Designing a minibinder against a hydrolase

The target is a hydrolase from Lentisphaerae bacterium ADurb.Bin242: MIIAVDFDNTIARTTFPEIHDEIAGAVAALSRFQNAGHTVILWTCREGKCLDEAILWLAGRGFTPDCVNCNSEKQIAEWGTDPRKIGADVYIDDRNALCEINWKRIEEFVNRKAVVSNE

The starting minibinder is: SRLRRVVREALESLEEEEVREAVRNIGKQVAGSERRRKALRGFYTVLLRRKLRERGESEEEIEELVEEAAEILAEEIAERIERGEIPDNN

Structure prediction before any mutation:
Amino acid sequence: MIIAVDFDNTIARTTFPEIHDEIAGAVAALSRFQNAGHTVILWTCREGKCLDEAILWLAGRGFTPDCVNCNSEKQIAEWGTDPRKIGADVYIDDRNALCEINWKRIEEFVNRKAVVSNE
Amino acid sequence: SRLRRVVREALESLEEEEVREAVRNIGKQVAGSERRRKALRGFYTVLLRRKLRERGESEEEIEELVEEAAEILAEEIAERIERGEIPDNN
């Protein structure tokens, strides 16, 4: 599956542009998604230096997204185009309607969805 | 050459705690040789941009150097991790 995830107040608590604590379990869950064969796209409003700092922060915790603010190369090849919307099977953002960020429950959802999609 | 200097200086940056910690965590948490190389390439791409900007390099020259340097560094550092040559918390 393809998973699109925001950074600020989704992976880490932030006071933009400042990065504070990791939201409990975020990096470990994202790493497990990649190890399970999922594509993880970082989809953030951060740009330039602020984006670089977020990427370095994630790398220091052992996680590197497969794509940043872009569709995966595989998906672009399948579509024959690169639309402005990031295409994903799951969107993780603290600003999603009816959403609370809980990485344990998010991981359970992703794992259940992955099993259903394989059926 | 300028590429060789950039790569050598980046390898020396493993003495910096921030860099060592990032490399160690990638080695511990990223499963698989190819995924580890990809993670290291992403890390060094951003690290090199930051360091080269601090030296006053132009954005065009940074982009020309960074991709090739990050590729070389990712390969070298991944091999060191696989050989057990990255020190734990020294």

All structures and binding outcomes here are computed estimates, and none has been measured.

1. The opening swap is R to Q at position 35 of the binder, where arginine hydrogen-bonds to and rests against target Q34. Is the binder predicted to attach better than before? No, it attaches less well, and the starting design remains the current lead. The variant has no reliable modelled placement, so we can only suspect that glutamine lacks the reach or charge needed here.

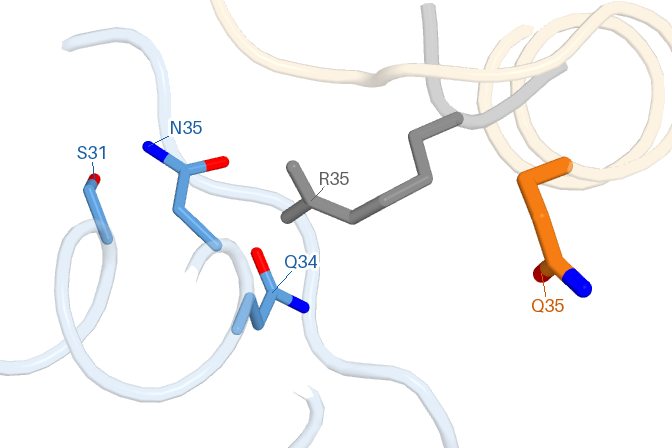
R to Q at position 35 near target S31, Q34 and N35, with the old side chain gray, the new one orange and target residues blue. Each close-up shows one of several predicted models, with close polar atoms joined by dashes; the text follows the consensus of the predictions, so the two can differ.

2. Now take R to N at position 35, K to Y at 38 and A to Q at 39. Binder R35 touches target Q34, K38 forms a salt bridge with target D66, and A39's backbone hydrogen-bonds to target T64. Does predicted binding go up, go down or stay flat? Down. Again the binder cannot be placed with confidence. Losing two positive charges near an aspartate may hurt, but no one swap can be blamed.

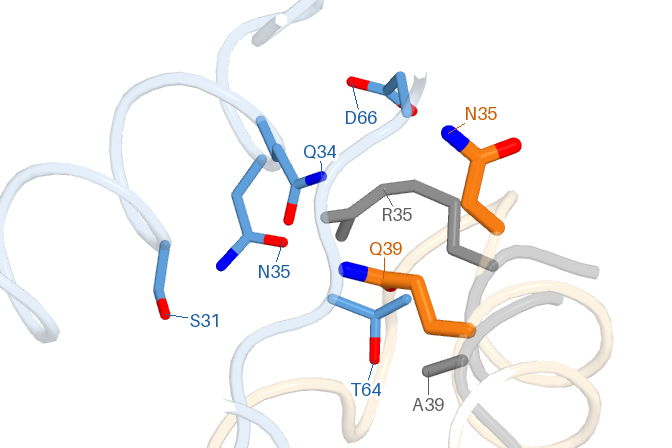
A to Q at 39 and R to N at 35, laid onto the earlier pose near target Q34, T64 and D66.

3. Next comes V to Y at position 30, where valine only grazes target G62. Does this damage predicted binding? It doesn't; binding improves greatly, and this variant becomes the current lead. Tyrosine lies against target Q34 and T64, hydrogen-bonding to Q34 and the T64 backbone. Binder Q29 trades its bond to target R61 for bonds to S31 and N35, and binder K38 loses its salt bridge. A large ring with a polar tip probably fills space that valine could not reach.

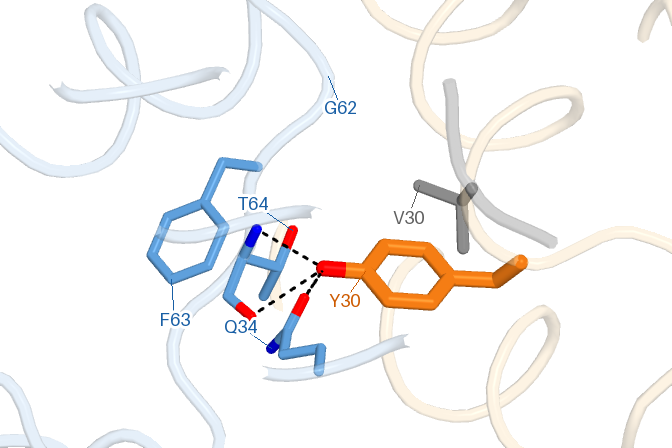
V to Y at position 30, with target Q34, G62, F63 and T64.

4. Consider Y to K at position 30, replacing the ring that packs on and bonds to target Q34 and T64. Is the binder predicted to become less sticky? Yes, much less. Lysine makes both hydrogen bonds but loses the packing, and binder Q29 loses its bonds to target S31 and N35. This suggests that hydrogen bonds alone do not account for tyrosine's value.

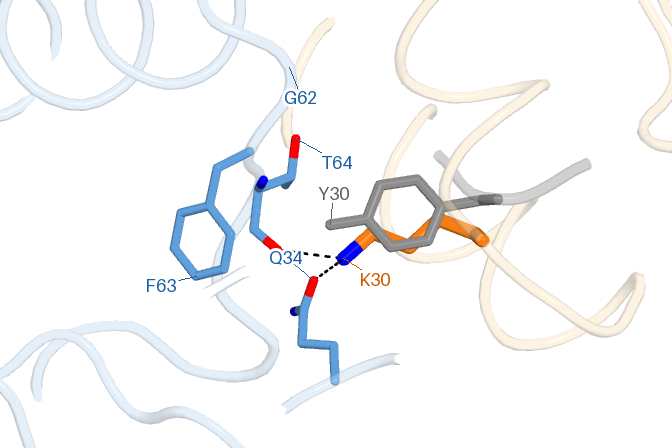
Y to K at position 30, with target Q34, G62, F63 and T64.

5. This round combines R to Q at position 35, K to R at 38 and E to A at 59. In the current lead, R35 forms a salt bridge with target D66, K38 brushes that aspartate, and E59 has no lasting contact. Should we expect better attachment? No, it is predicted to be far weaker. None of the new residues holds on to the target. Losing R35 is a plausible cause, given round 1, though the other swaps may contribute.

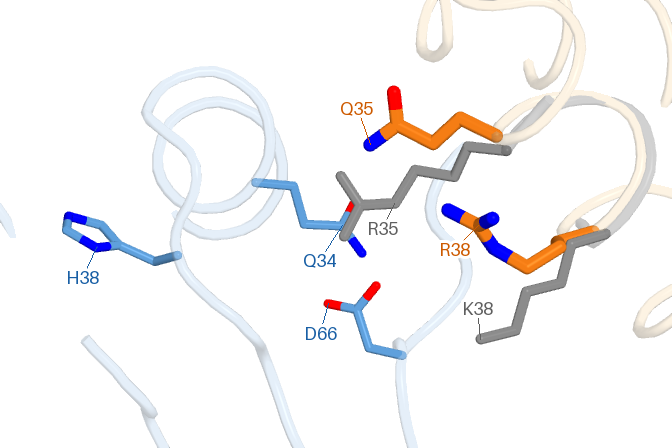
R to Q at 35 and K to R at 38, with target Q34, H38 and D66.

6. Try N to A at position 25, Q to R at 29 and E to Q at 59. Binder N25 bonds to the backbone of target G60, Q29 bonds to target S31 and N35, and E59 is free. Is computed binding up, down or flat? Sharply down. Alanine only skims target A59 through G62, while arginine keeps the packing and a backbone bond to N35 but loses the S31 bond. Binder R49 and R50 also lose salt bridges to target D52 and E53. The two amides may help seat the whole binder.

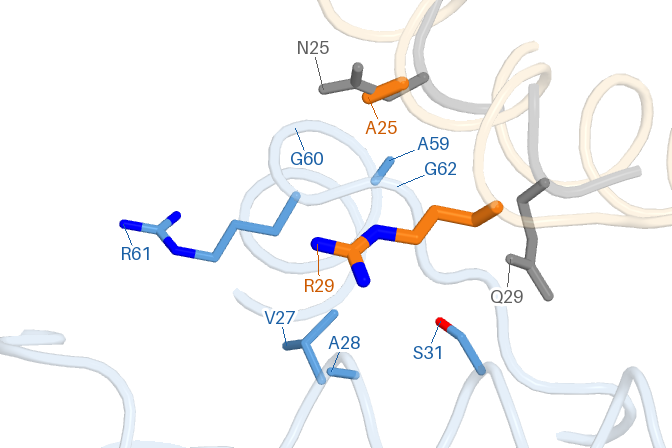
Q to R at 29 and N to A at 25, with target S31, A59, G60, R61 and G62.

7. Here the swaps are Y to L at position 30, E to S at 34 and R to Q at 36. Of the old residues, only Y30 grips the target, at Q34 and T64. Is predicted binding harmed? It is; binding suffers badly. None of the replacements makes steady contact, and binder Q29 loses its hold on target S31 and N35, although binder R35 gains contacts. Leucine probably lacks tyrosine's reach and polar tip, but it is not tested alone.

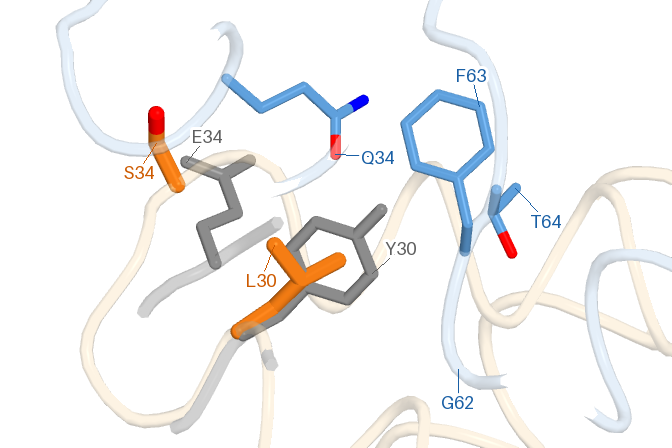
Y to L at 30 and E to S at 34, with target Q34, G62, F63 and T64.

8. What about Y to A at position 30, trimming away the ring that meets target Q34 and T64? Does modelled stickiness fall? Yes, the binder is less sticky. Alanine hardly reaches target N35, while binder Q29 rearranges its bonds and binder I26 settles against target G62. The missing ring likely explains the drop, though the contacts do not clearly show why alanine costs less than lysine.

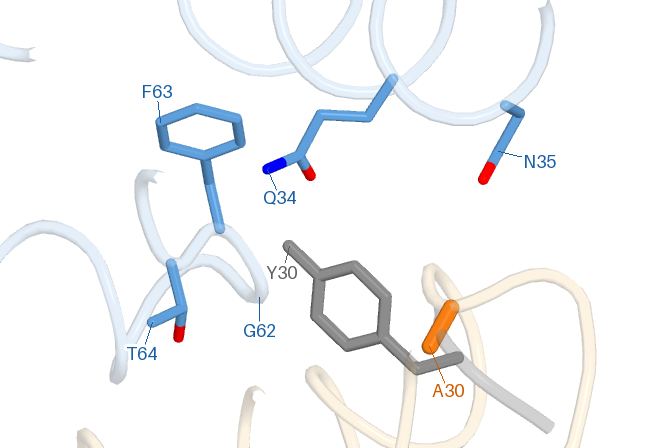
Y to A at position 30, with target Q34, N35, G62 and T64.

9. Now come K to E at position 38, R to L at 50 and R to K at 53. Binder K38 grazes target D66, R50 pairs with target E53 and rests on L56, and R53 pairs with target D52. Is attachment predicted to improve? No, it gets far worse. Lysine keeps the D52 salt bridge, but leucine only packs on D52 and L56, and glutamate makes no stable contact. Binder Q29 and Y30 lose contacts too. Shedding positive charge opposite acidic residues is a likely cause.

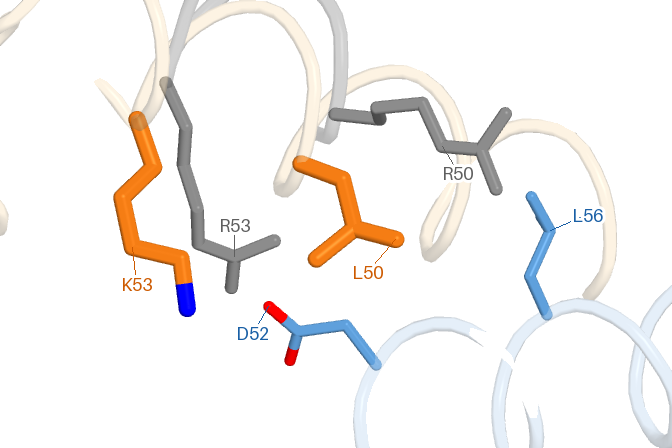
R to L at 50 and R to K at 53 near target D52 and L56, with the old binder laid onto the new pose.

10. Take Y to L at position 30, A to Y at 39 and F to L at 43. Binder Y30 holds target Q34 and T64, A39 lightly touches T64, and F43 lies on target L56 and A59. Which way does predicted binding move, if at all? Far down. No dependable pose emerges. Two contacting rings are removed and a bulky one is added close to the target, and any of these could be responsible.

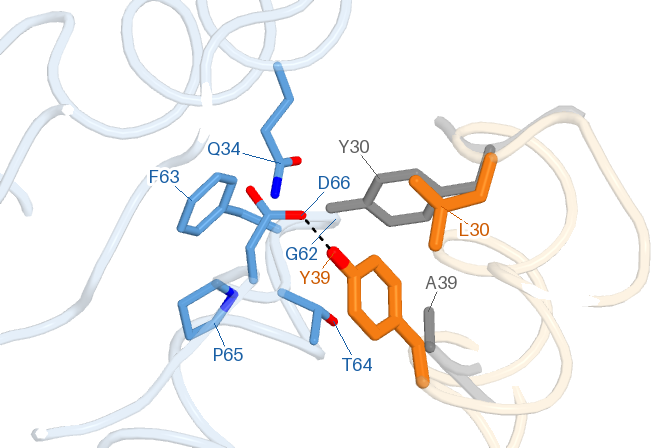
A to Y at 39 and Y to L at 30, with target Q34, T64, P65 and D66.

11. This round has R to K at position 36, R to E at 37 and V to T at 46. Neither arginine has a steady partner, while V46 sits against target D52 and L56. Does predicted binding suffer? It doesn't; it improves, and all three swaps enter the current lead. K36 and E37 stay free, and threonine also touches target I55. Binder R35 gains bonds to the backbone of target Q34 and H38, and binder K38 to that of D66. Threonine may suit this partly polar, partly greasy spot, but the credit cannot be divided.

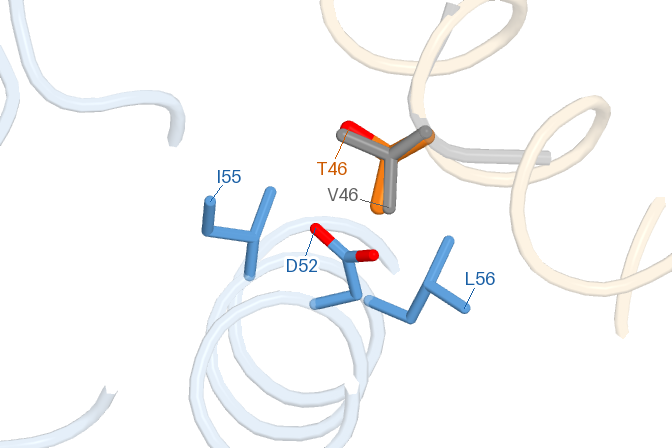
V to T at position 46, with target D52, I55 and L56.

12. Next is E to Y at position 57, a binder loop residue with no lasting target contact. Is the binder expected to be less sticky? No, about equally sticky, and the current lead stands. Tyrosine finds no partner either, which probably explains why so different a side chain matters so little.

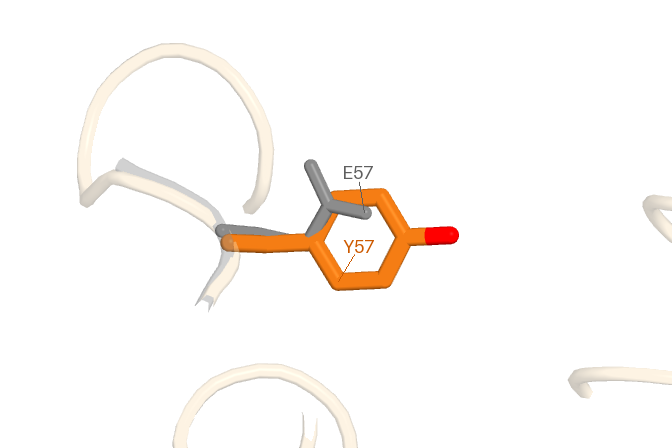
E to Y at position 57, with no target residue close enough to be drawn.

13. Consider K to R at position 38, T to I at 46 and R to Q at 49. Binder K38 bonds to the backbone of target D66, T46 touches target D52, I55 and L56, and R49 forms a salt bridge with D52. Does the modelled binder attach better? No, far less well. Isoleucine keeps threonine's neighbours, but R38 loses contact, Q49 barely reaches D52, and binder R50 lets go of target E53 and L56. The lost polar links seem the likelier cause, though isoleucine's bulk could matter.

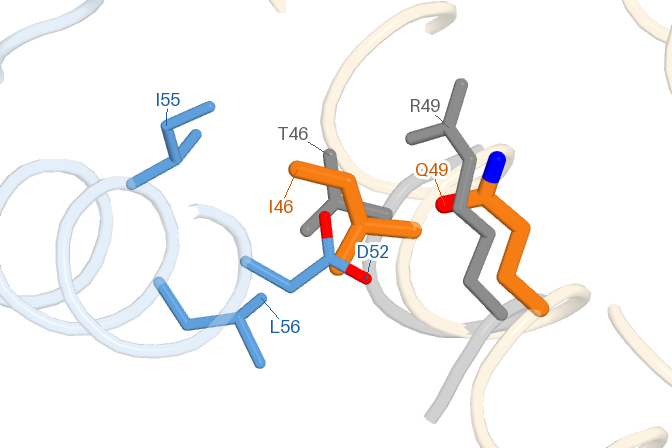
T to I at 46 and R to Q at 49, with target D52, I55 and L56.

14. Now try F to Q at position 43, R to E at 49 and E to R at 59. Binder F43 covers target L56 and A59, R49 pairs with target D52, and E59 brushes target G48. Up, down or flat for predicted binding? Steeply down. The binder has no trustworthy placement. A polar residue on a greasy patch and an acid facing an acid are both plausible culprits.

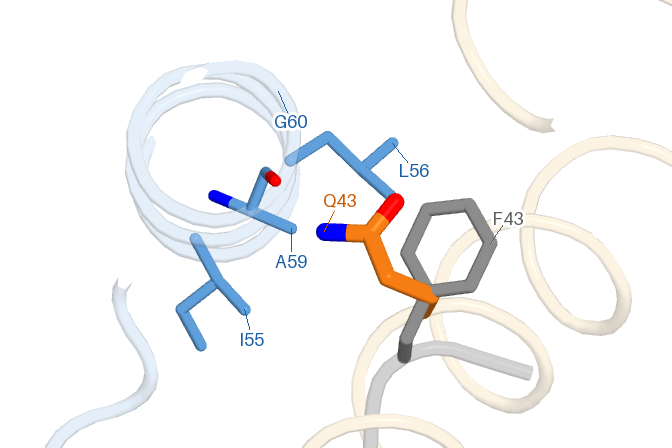
F to Q at position 43, laid onto the earlier pose near target I55, L56, A59 and G60.

15. Take R to E at position 53, where arginine rests on target K49 and forms a salt bridge with target D52. Does this damage computed binding? It does; binding weakens. Glutamate still touches K49 but brings a negative charge close to D52. With only this swap made, attraction turning into repulsion is the natural reading.

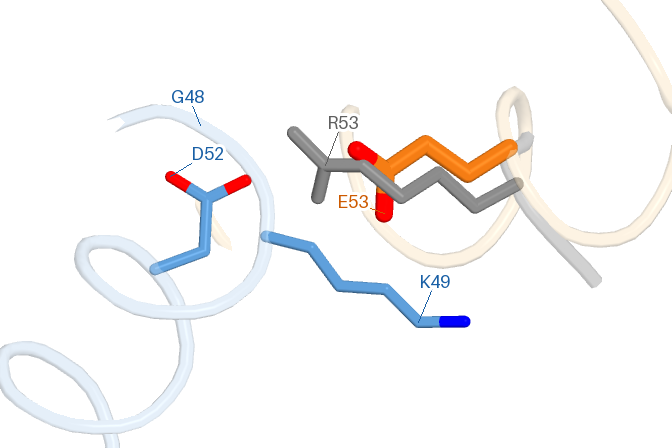
R to E at position 53, with target G48, K49 and D52.

16. Here the swaps are E to D at position 15, G to N at 27 and K to R at 28, none of which starts with a steady target contact. Is the binder predicted to become less sticky? No, it becomes stickier, and all three join the current lead. The new residues have no steady partners either, so contacts do not explain the gain. Replacing a flexible glycine might steady its helix, but that is a guess.

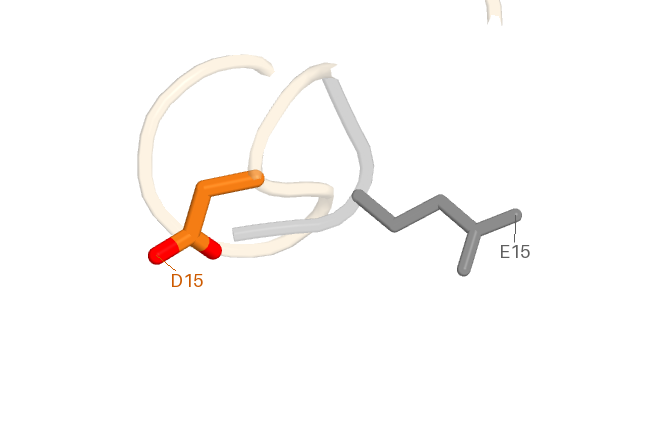
E to D at position 15, with the old binder laid onto the new pose and no target residue close enough to be drawn.

The best design comes from round 16 and carries the swaps of rounds 3, 11 and 16. It has a confidently modelled interface and is predicted to bind far better than the start. Its sequence is: SRLRRVVREALESLDEEEVREAVRNINRQYAGSERKEKALRGFYTTLLRRKLRERGESEEEIEELVEEAAEILAEEIAERIERGEIPDNN

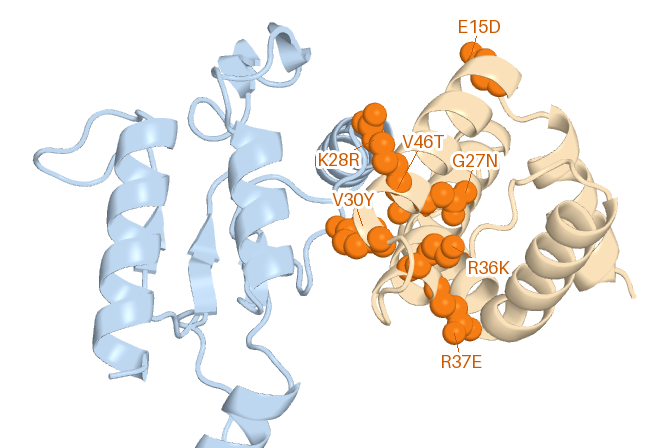
The final complex, with the target pale blue, the binder pale orange and side chains that differ from the start as orange spheres.

What does this target want? Most clearly, the predictions favor tyrosine at binder position 30, supplying both packing and hydrogen bonds at target Q34 and T64. They also favor arginine at 35, reaching target Q34, H38 and D66, and a positive side chain at 53, facing target D52.

Evidence from combined swaps is less certain. It favors the binder amides N25 and Q29 beside target G60, S31 and N35, small A39 against target T64, and K38 near target D66. The target's greasy I55, L56 and A59 are covered by binder F43, T46 and L47, while binder R49 and R50 face the acidic D52 and E53. The predictions argue against giving up the ring at 30, shortening R35 to an amide, or placing negative charge opposite the target's acids.